# Substitutions in a minibinder against serine acetyltransferase

The target is serine acetyltransferase from Bacillota.

Target sequence: MYKKIKSKQDLNNFIKADQKAMGISKVTVKMELNSLFVPQIWKYEILLRKLEYHINSNNKIMSKIIEIRFKRLGMKLGFTVEPNVFGPGLCLCHSGTIVINGNCKIGANARIHAGVNIGNYSRFDENWTPDNAPIMGDNVYIGPGAKLFGKINIGNNVAIGANAVVNKDVPDNVTVGGVPAKIINHKGSEGLIIYGADVNYKKEGC

Starting binder sequence: SEEEAEEAKLRLLERIFERVAAGATRLSAEEYDAIYRRLRRRGFTEKEAAQVVNVLKEDAGDDVDLLEDFL

Predicted complex (target, then binder):
Amino acid sequence: MYKKIKSKQDLNNFIKADQKAMGISKVTVKMELNSLFVPQIWKYEILLRKLEYHINSNNKIMSKIIEIRFKRLGMKLGFTVEPNVFGPGLCLCHSGTIVINGNCKIGANARIHAGVNIGNYSRFDENWTPDNAPIMGDNVYIGPGAKLFGKINIGNNVAIGANAVVNKDVPDNVTVGGVPAKIINHKGSEGLIIYGADVNYKKEGC
Amino acid sequence: SEEEAEEAKLRLLERIFERVAAGATRLSAEEYDAIYRRLRRRGFTEKEAAQVVNVLKEDAGDDVDLLEDFL
């Protein structure tokens, strides 16, 4: 599990890792002068990291202000994302519906396409509990329209195919696809992700 | 109490943001400055007050942050 953002240094490191994972290598003069020229998804991820910083620092007033900005931009982009779910190097690839349950824990360098839902069982399902949400390792690629749900563990370097339905554990270094998802091959996410963060660096509890 | 003061600030924020969501009226630079000063008098920090004004500007389409200030 990755260290929570609690310092300005943590905040800067996460923002830069996200920037790199999104393929944004250079900040242009237009971006410096006018934040409207900043890619809107990167603005969303900057607000996410600022919100995490303020929540983890118990800054209730600033947390509320940033939360409003974050949720308003999220509505425009189609994103429902909660703080303290993702490690560094997050890439939300395109605007479009992405819904991630706040009880998820997801490692570094996650690459998530539109149409993805990662959640619990239905609240009225007999298997429902508040903490039944997927937990994922590092370098997970999640193709468009994939659905992940329940108390499952997804390993490191996993690729999840478009429109896959994942309701069972997935080991490291595999590609899964289909409904229900099954292992397709052992290539995993290599070559599908831009790595914003060094995954061997400073995991909490390591 | 400190907790009551914090709750009052949170309620003020909710009222301010609800009003902005309901209206599309642009404010003058003087009106934004007046809001900033009112927030400061209510005990909001410089950063907090500036961020509230930025939300109001973004909702009205009046102004944009510099990237440096956004980060």

All structures and outcomes described here are model predictions, and none is an experimental measurement.

## Trial 1: Lys9Leu and Glu48Met

Lys9Leu with Glu48Met is predicted to be damaging relative to the parent sequence, the best binder so far, and is dropped. In the binder's first helix, Lys9 rests against target Ile61, which leucine only grazes. In its third helix, Glu48 lies across target Ile61, Met62 and Ile65, and methionine loses Ile65. Both substitutions remove a charge and thin the packing, so either could be responsible.

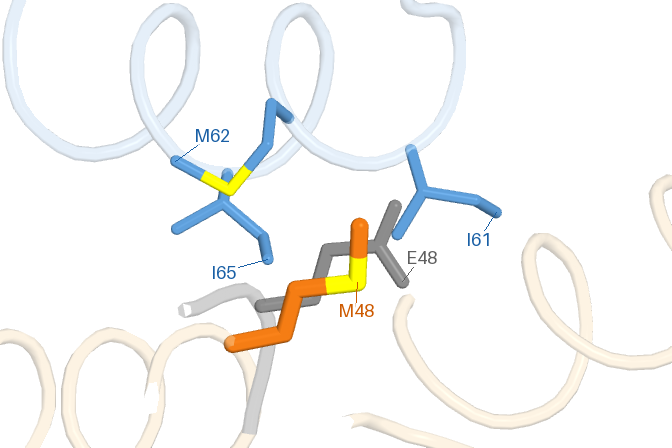
Glu48Met beside target Ile61, Met62 and Ile65, with the old side chain gray, the new one orange and target residues blue. In every panel, a dashed line is a polar contact in that particular model; the text follows the consensus of the predictions, so the two can differ.

## Trial 2: Glu6Trp and Leu67Tyr

Glu6Trp with Leu67Tyr is computed to be unfavorable and is not kept. In the parent sequence, first-helix Glu6 forms a salt bridge with target Lys60, while Leu67, in the binder's tail, contacts target Met31 and Glu32. Tryptophan cannot form that bridge, and both new side chains are bulkier. The variant cannot be placed reliably on the target, leaving the cause uncertain.

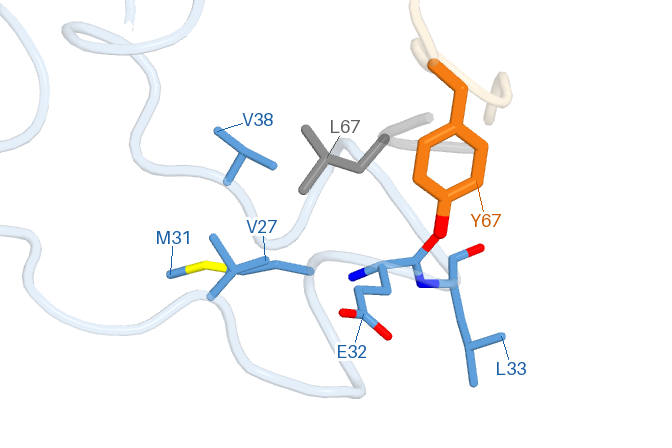
Leu67Tyr laid onto the parent's pose, near target Met31, Glu32 and Leu33.

## Trial 3: Val55Gly

Val55Gly is predicted to be advantageous and enters the parent sequence. Third-helix Val55 sits against target Arg69, whereas glycine makes only marginal contact. Binder Gln51 gains packing with target Ile66, while the tail gives up contacts with target Leu33, Ser35 and Arg69. Removing the branched side chain may let the helix settle more comfortably, although the contacts alone do not explain the gain.

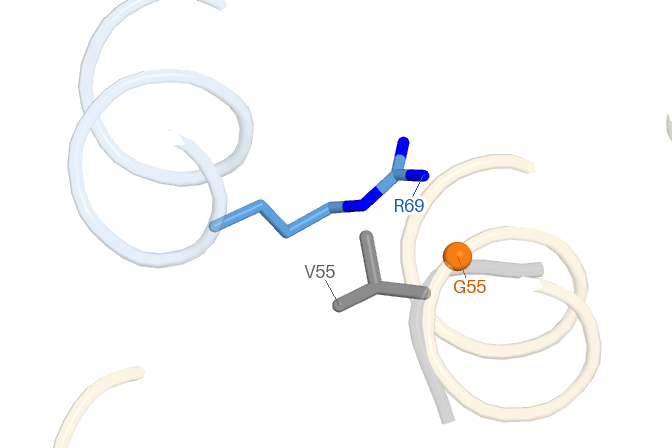
Val55Gly beside target Arg69, with the old binder laid onto the new pose.

## Trial 4: Glu6Asp and Glu48Leu

The pairing of Glu6Asp and Glu48Leu is predicted to be damaging, so the parent sequence stands. The shorter Asp6 loses the salt bridge to target Lys60 and contacts Ile61 instead. Leu48 preserves the packing with target Ile61, Met62 and Ile65, but binder Gln51 leaves target Ile66. The lost bridge or the missing charge at position 48 could each contribute.

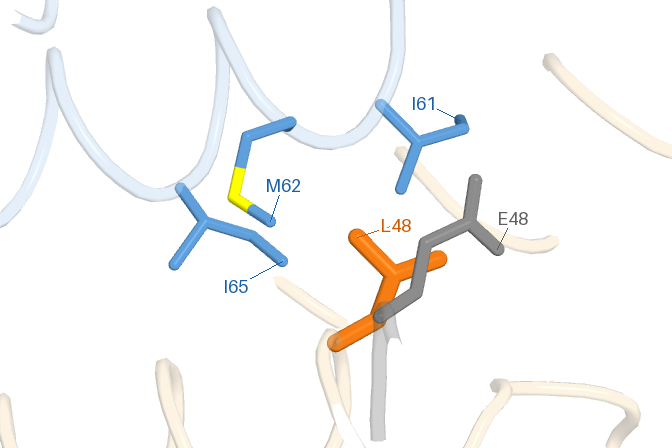
Glu48Leu with target Ile61, Met62 and Ile65.

## Trial 5: Glu48Tyr

Glu48Tyr is computed to be strongly unfavorable and is discarded. Of the target residues that glutamate covers, tyrosine retains Ile61 and loses Met62 and Ile65. The binder moves, and its Gln51 separates from target Ile66. The rigid ring probably fits this surface less well than a flexible chain, and losing a negative charge beside a lysine-rich target helix may add to the cost.

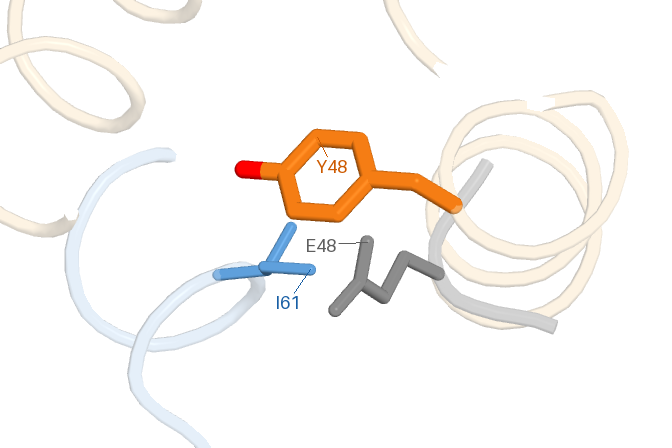
Glu48Tyr beside target Ile61, with the old binder laid onto the new pose.

## Trial 6: Leu10Phe and Val64Asp

Together, Leu10Phe and Val64Asp are computed to be favorable, and both are carried forward. First-helix Phe10 contacts target Ile61 and Lys64, as leucine does, while binder position 64, in the tail, has no persistent partner in either form. As the binder repositions, its Glu14 gains target Ile68, its Glu58 hydrogen-bonds with target Lys43 through a backbone atom, and its Glu6 loses the bridge to target Lys60. The ring may cover the nonpolar surface better, and aspartate may suit the basic surroundings, but their effects are not separated.

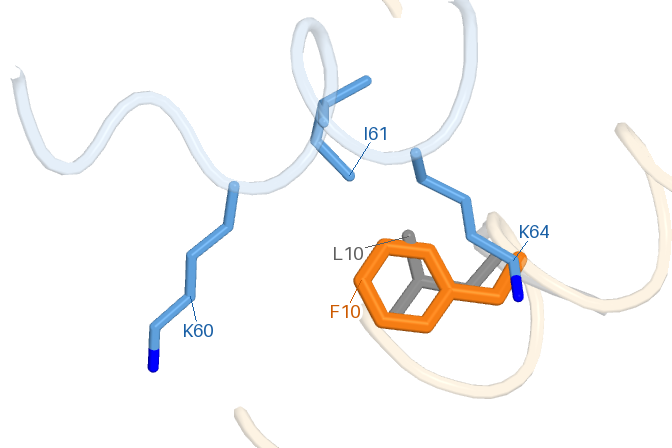
Leu10Phe with target Lys60, Ile61 and Lys64.

## Trial 7: Glu48Tyr and Asp64Lys

Combining Glu48Tyr with Asp64Lys is predicted to be severely damaging, and neither is retained. Binder Glu48 now contacts target Ile61 and Met62, and binder Asp64 has no stable partner. No dependable arrangement emerges for the variant. The tyrosine is costly on its own in trial 5, so the result says little about the charge reversal in the tail.

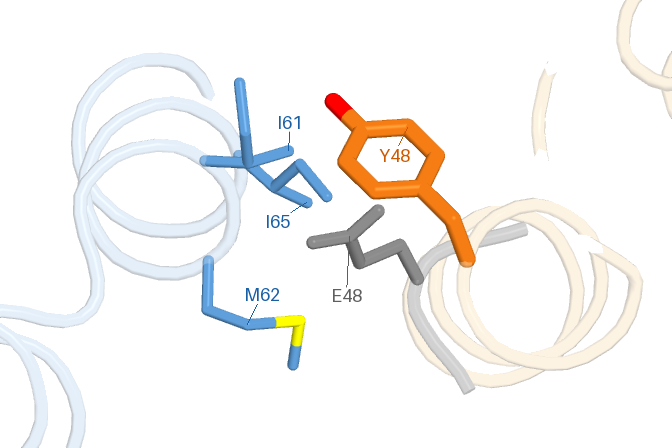
Glu48Tyr laid onto the parent's pose, near target Ile61, Met62 and Ile65.

## Trial 8: Glu58Gln

Glu58Gln is predicted to be tolerated, without displacing the parent sequence. Third-helix Glu58 forms a salt bridge with target Arg69, and glutamine substitutes a hydrogen bond to the same residue. Binder Glu6 and Asp59 gain bridges to target Lys60 and Arg72, respectively, while the first helix loses some packing with target Ile61 and Ile65. A neutral polar group of similar reach appears sufficient, though these other changes may offset one another.

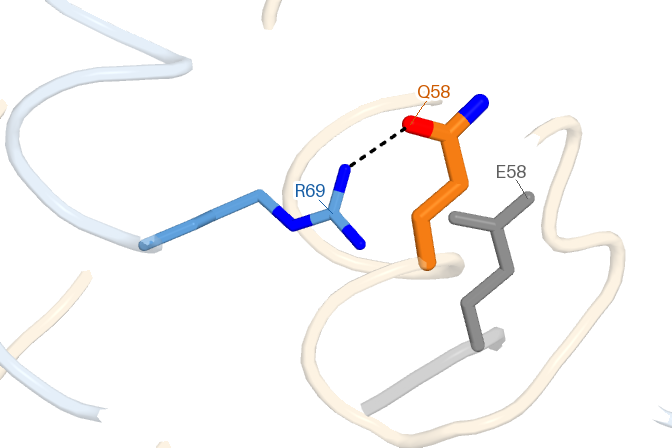
Glu58Gln beside target Arg69.

## Trial 9: Lys9Met and Glu48Arg

Lys9Met plus Glu48Arg is computed to be highly unfavorable and is set aside. Both original residues contact target Ile61, with Glu48 also reaching Met62, but the variant's placement is too uncertain to read. Arginine brings positive charge near target Lys60 and Lys64, so repulsion is plausible. A contribution from Met9 cannot be excluded.

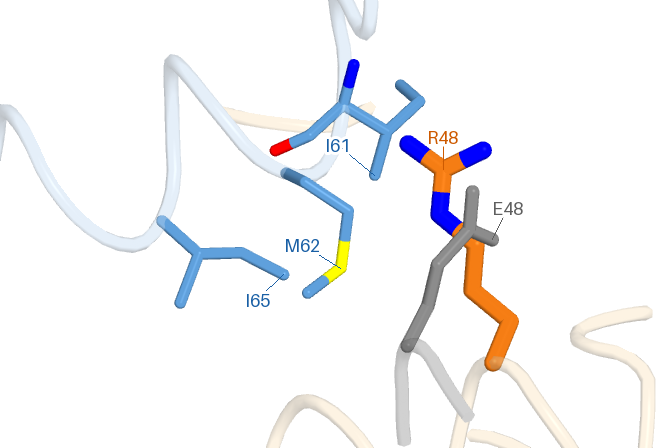
Glu48Arg laid onto the parent's pose, near target Ile61, Met62 and Ile65.

## Trial 10: Leu66Pro

Leu66Pro is predicted to be damaging, and leucine stays. This tail residue moves from target Ile46 to Leu33, Asn34 and Ser35. The binder is displaced and gains some contacts, including the bridge from its Glu6 to target Lys60, but its Lys9 and Phe10 lose target Ile61 and its Leu13 loses target Ile65. Proline's constrained backbone may redirect the tail at the expense of first-helix packing.

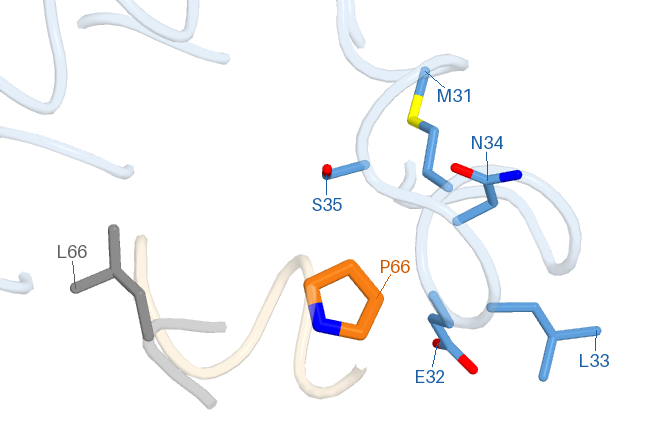
Leu66Pro near target Leu33, Asn34 and Ser35, with the old binder laid onto the new pose.

## Trial 11: Glu18Ala and Leu71Phe

Glu18Ala with Leu71Phe is predicted to be advantageous, and the parent sequence takes both. First-helix Glu18 only brushes target Arg72, and alanine has no lasting contact. At the binder's C-terminus, Leu71 skims target Lys26, whereas phenylalanine nestles against target Lys8, Leu11 and Lys50, whose aliphatic portions can accommodate a ring. The binder also adjusts its position, and its Glu58 gains a backbone-mediated hydrogen bond with target Ser35. The new packing is a possible explanation, but neither substitution is tested alone.

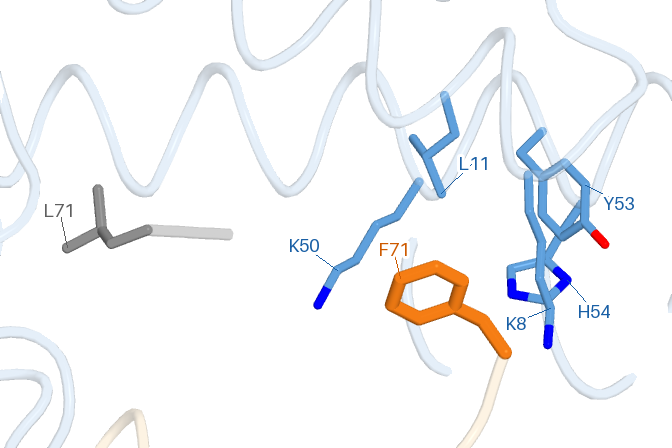
Leu71Phe near target Lys8, Leu11 and Lys50, with the old binder laid onto the new pose.

## Trial 12: Glu48Ser and Glu58Ser

Glu48Ser with Glu58Ser is computed to be very unfavorable and goes no further. Ser48 loses target Ile61 and Met62 and only grazes Ile65. Ser58 loses target Arg69 and Ser35, keeping a faint contact with Arg72. In the altered arrangement, binder Glu14 also leaves target Lys64 and Ile68. Serine seems too short to replace these glutamates, though the loss cannot be divided between them.

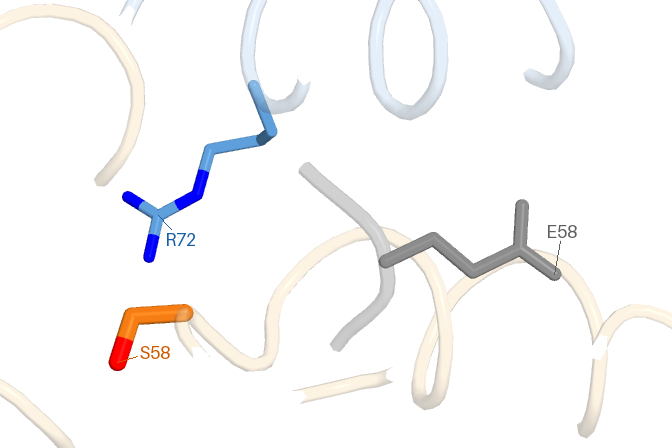
Glu58Ser near target Arg72, with the old binder laid onto the new pose.

## Trial 13: Glu58Ala

On its own, Glu58Ala is predicted to be severely damaging, so glutamate remains. The bridge to target Arg69 and the hydrogen bond with Ser35 disappear, leaving slight contact with target Arg72 and Lys76. As the binder moves, its Asp59 also loses Arg69, and its Glu14 and Phe17 lose target Ile68 and Ile65, respectively. Alongside the glutamine and serine variants, this suggests that position 58 needs a polar side chain long enough to engage Arg69.

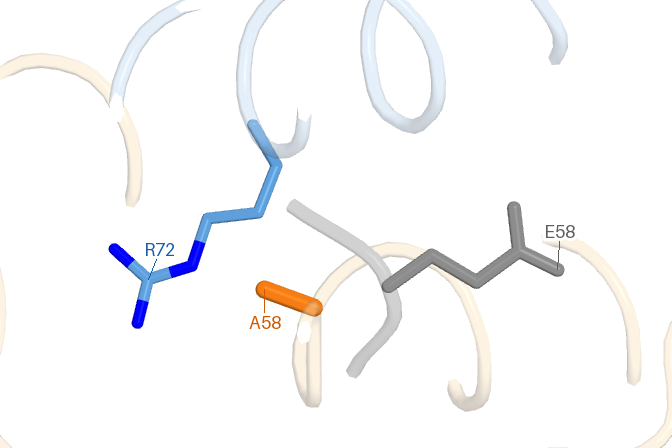
Glu58Ala near target Arg72, with the old binder laid onto the new pose.

## Trial 14: Leu67Asp and Glu68Asp

Leu67Asp and Glu68Asp are together predicted to be tolerated, and the parent sequence is unchanged. Neither tail position holds a consistent target contact before or after substitution. Their apparent freedom from the interface probably explains why even an added charge makes little difference.

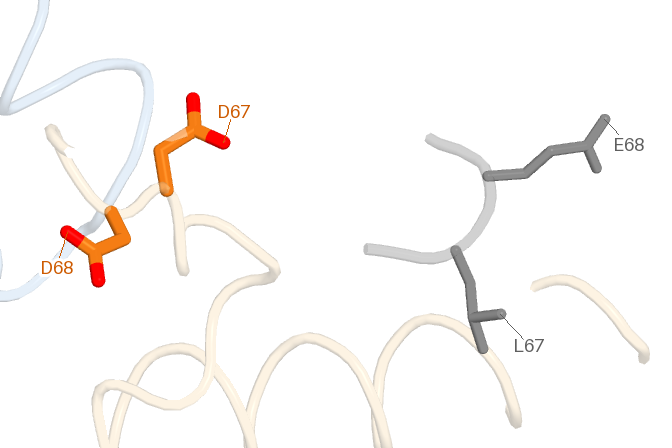
Leu67Asp and Glu68Asp, with the old binder laid onto the new pose and no target residue close enough to draw.

## Trial 15: Glu6Leu and Phe71Leu

Glu6Leu with Phe71Leu is computed to be about neutral and is not adopted. Leu6 lies against target Lys60 and Ile61, which glutamate now only brushes. Leu71 abandons target Lys8, Leu11 and Lys50 for a glancing contact with Lys26, and binder Glu58 loses target Ser35 as the binder moves. Gains and losses may cancel, or both positions may matter little.

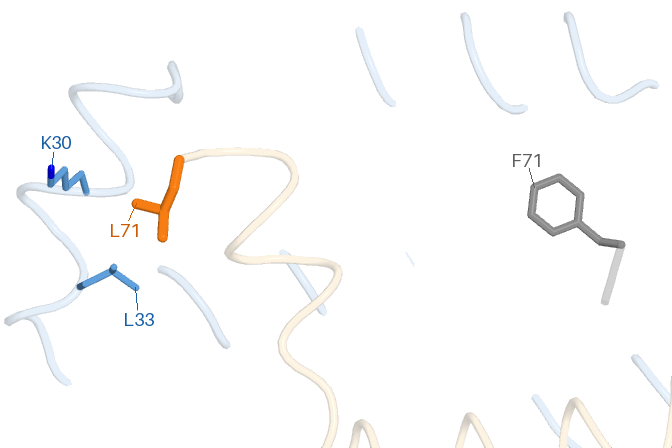
Phe71Leu near target Lys30 and Leu33, with the old binder laid onto the new pose.

## Trial 16: Leu13Ile and Glu14Arg

The first-helix pair Leu13Ile and Glu14Arg is predicted to be damaging and is left out. Ile13 keeps target Lys64 but trades Ile65 for Ile61. Arg14 still contacts target Ile68, yet places a positive charge near Lys64 where glutamate forms a salt bridge. The binder shifts, and its Phe44, Glu48 and Gln51 lose target Ile61, Met62 and Ile65, respectively. Repulsion is a likely contributor, although the branched isoleucine may also disturb the fit.

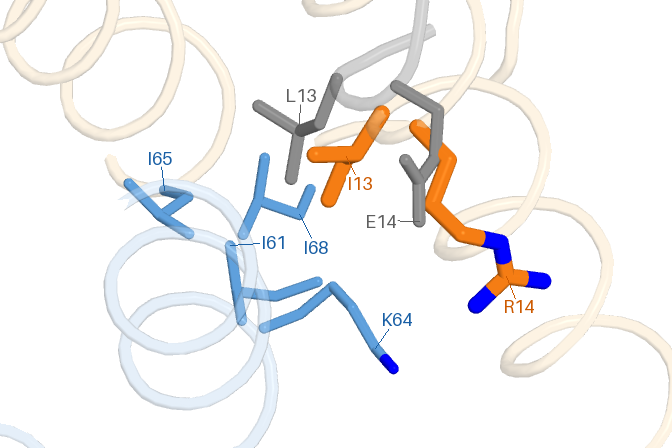
Leu13Ile and Glu14Arg with target Ile61, Lys64, Ile65 and Ile68.

## Trial 17: Arg26Pro and Phe71Leu

Arg26Pro with Phe71Leu is predicted to be tolerated, and the parent sequence is retained. Binder position 26 lies in a loop with no regular target contact in either form. Leu71 again gives up target Lys8, Leu11 and Lys50 and only skims Lys26. With no evident compensation at the interface, this casts doubt on Phe71 as the sole source of the gain in trial 11.

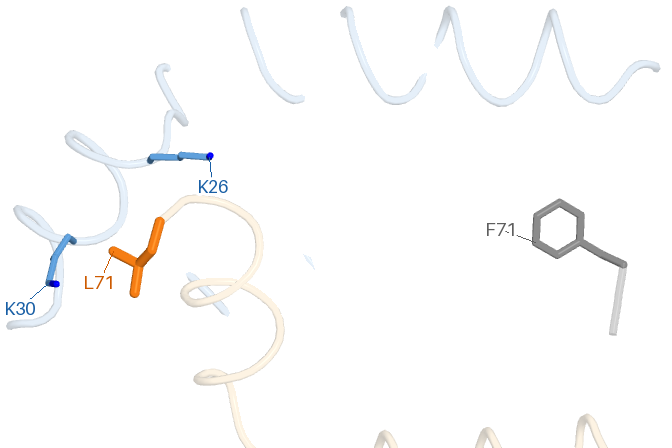
Phe71Leu near target Lys26 and Lys30, with the old binder laid onto the new pose.

## The resulting design

The best design is the one from trial 11, carrying Leu10Phe, Glu18Ala, Val55Gly, Val64Asp and Leu71Phe. It is computed to be far more favorable than the starting binder, and its interface is modelled with confidence.

Final binder sequence: SEEEAEEAKFRLLERIFARVAAGATRLSAEEYDAIYRRLRRRGFTEKEAAQVVNGLKEDAGDDDDLLEDFF

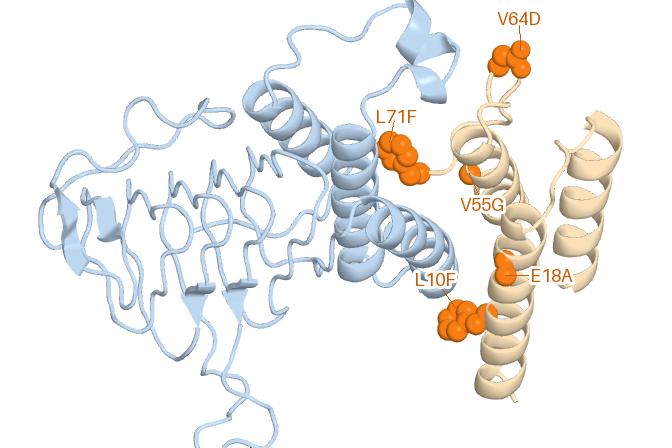
The final complex, with the target pale blue, the binder pale orange and side chains that differ from the start as orange spheres.

## What the predictions favor against this target

The predictions favor covering the target's nonpolar helical surface of Ile61, Met62, Ile65, Ile66 and Ile68. The binder does so with hydrophobic Phe10, Leu13, Phe17, Phe44 and Val52, aided by the aliphatic parts of Lys9, Glu14, Glu48 and Gln51. Glycine is preferred to valine at binder position 55. Every variant replacing Glu48 fares worse, although only tyrosine is tested alone.

The basic residues bordering this surface favor acidic or polar partners. Binder Glu14 pairs with target Lys64, and binder Glu58 and Asp59 with target Arg69. Position 58 appears to need length and polarity more than charge, since glutamine is tolerated. In the tail, binder Asp63 hydrogen-bonds with target Ser35, Phe71 adds packing that seems dispensable, and positions 67 and 68 accept aspartate.

The predictions argue against tyrosine at binder position 48, short side chains at 58 and proline at 66. On the weaker evidence of paired substitutions, they also discourage positive charge at 14 and 48.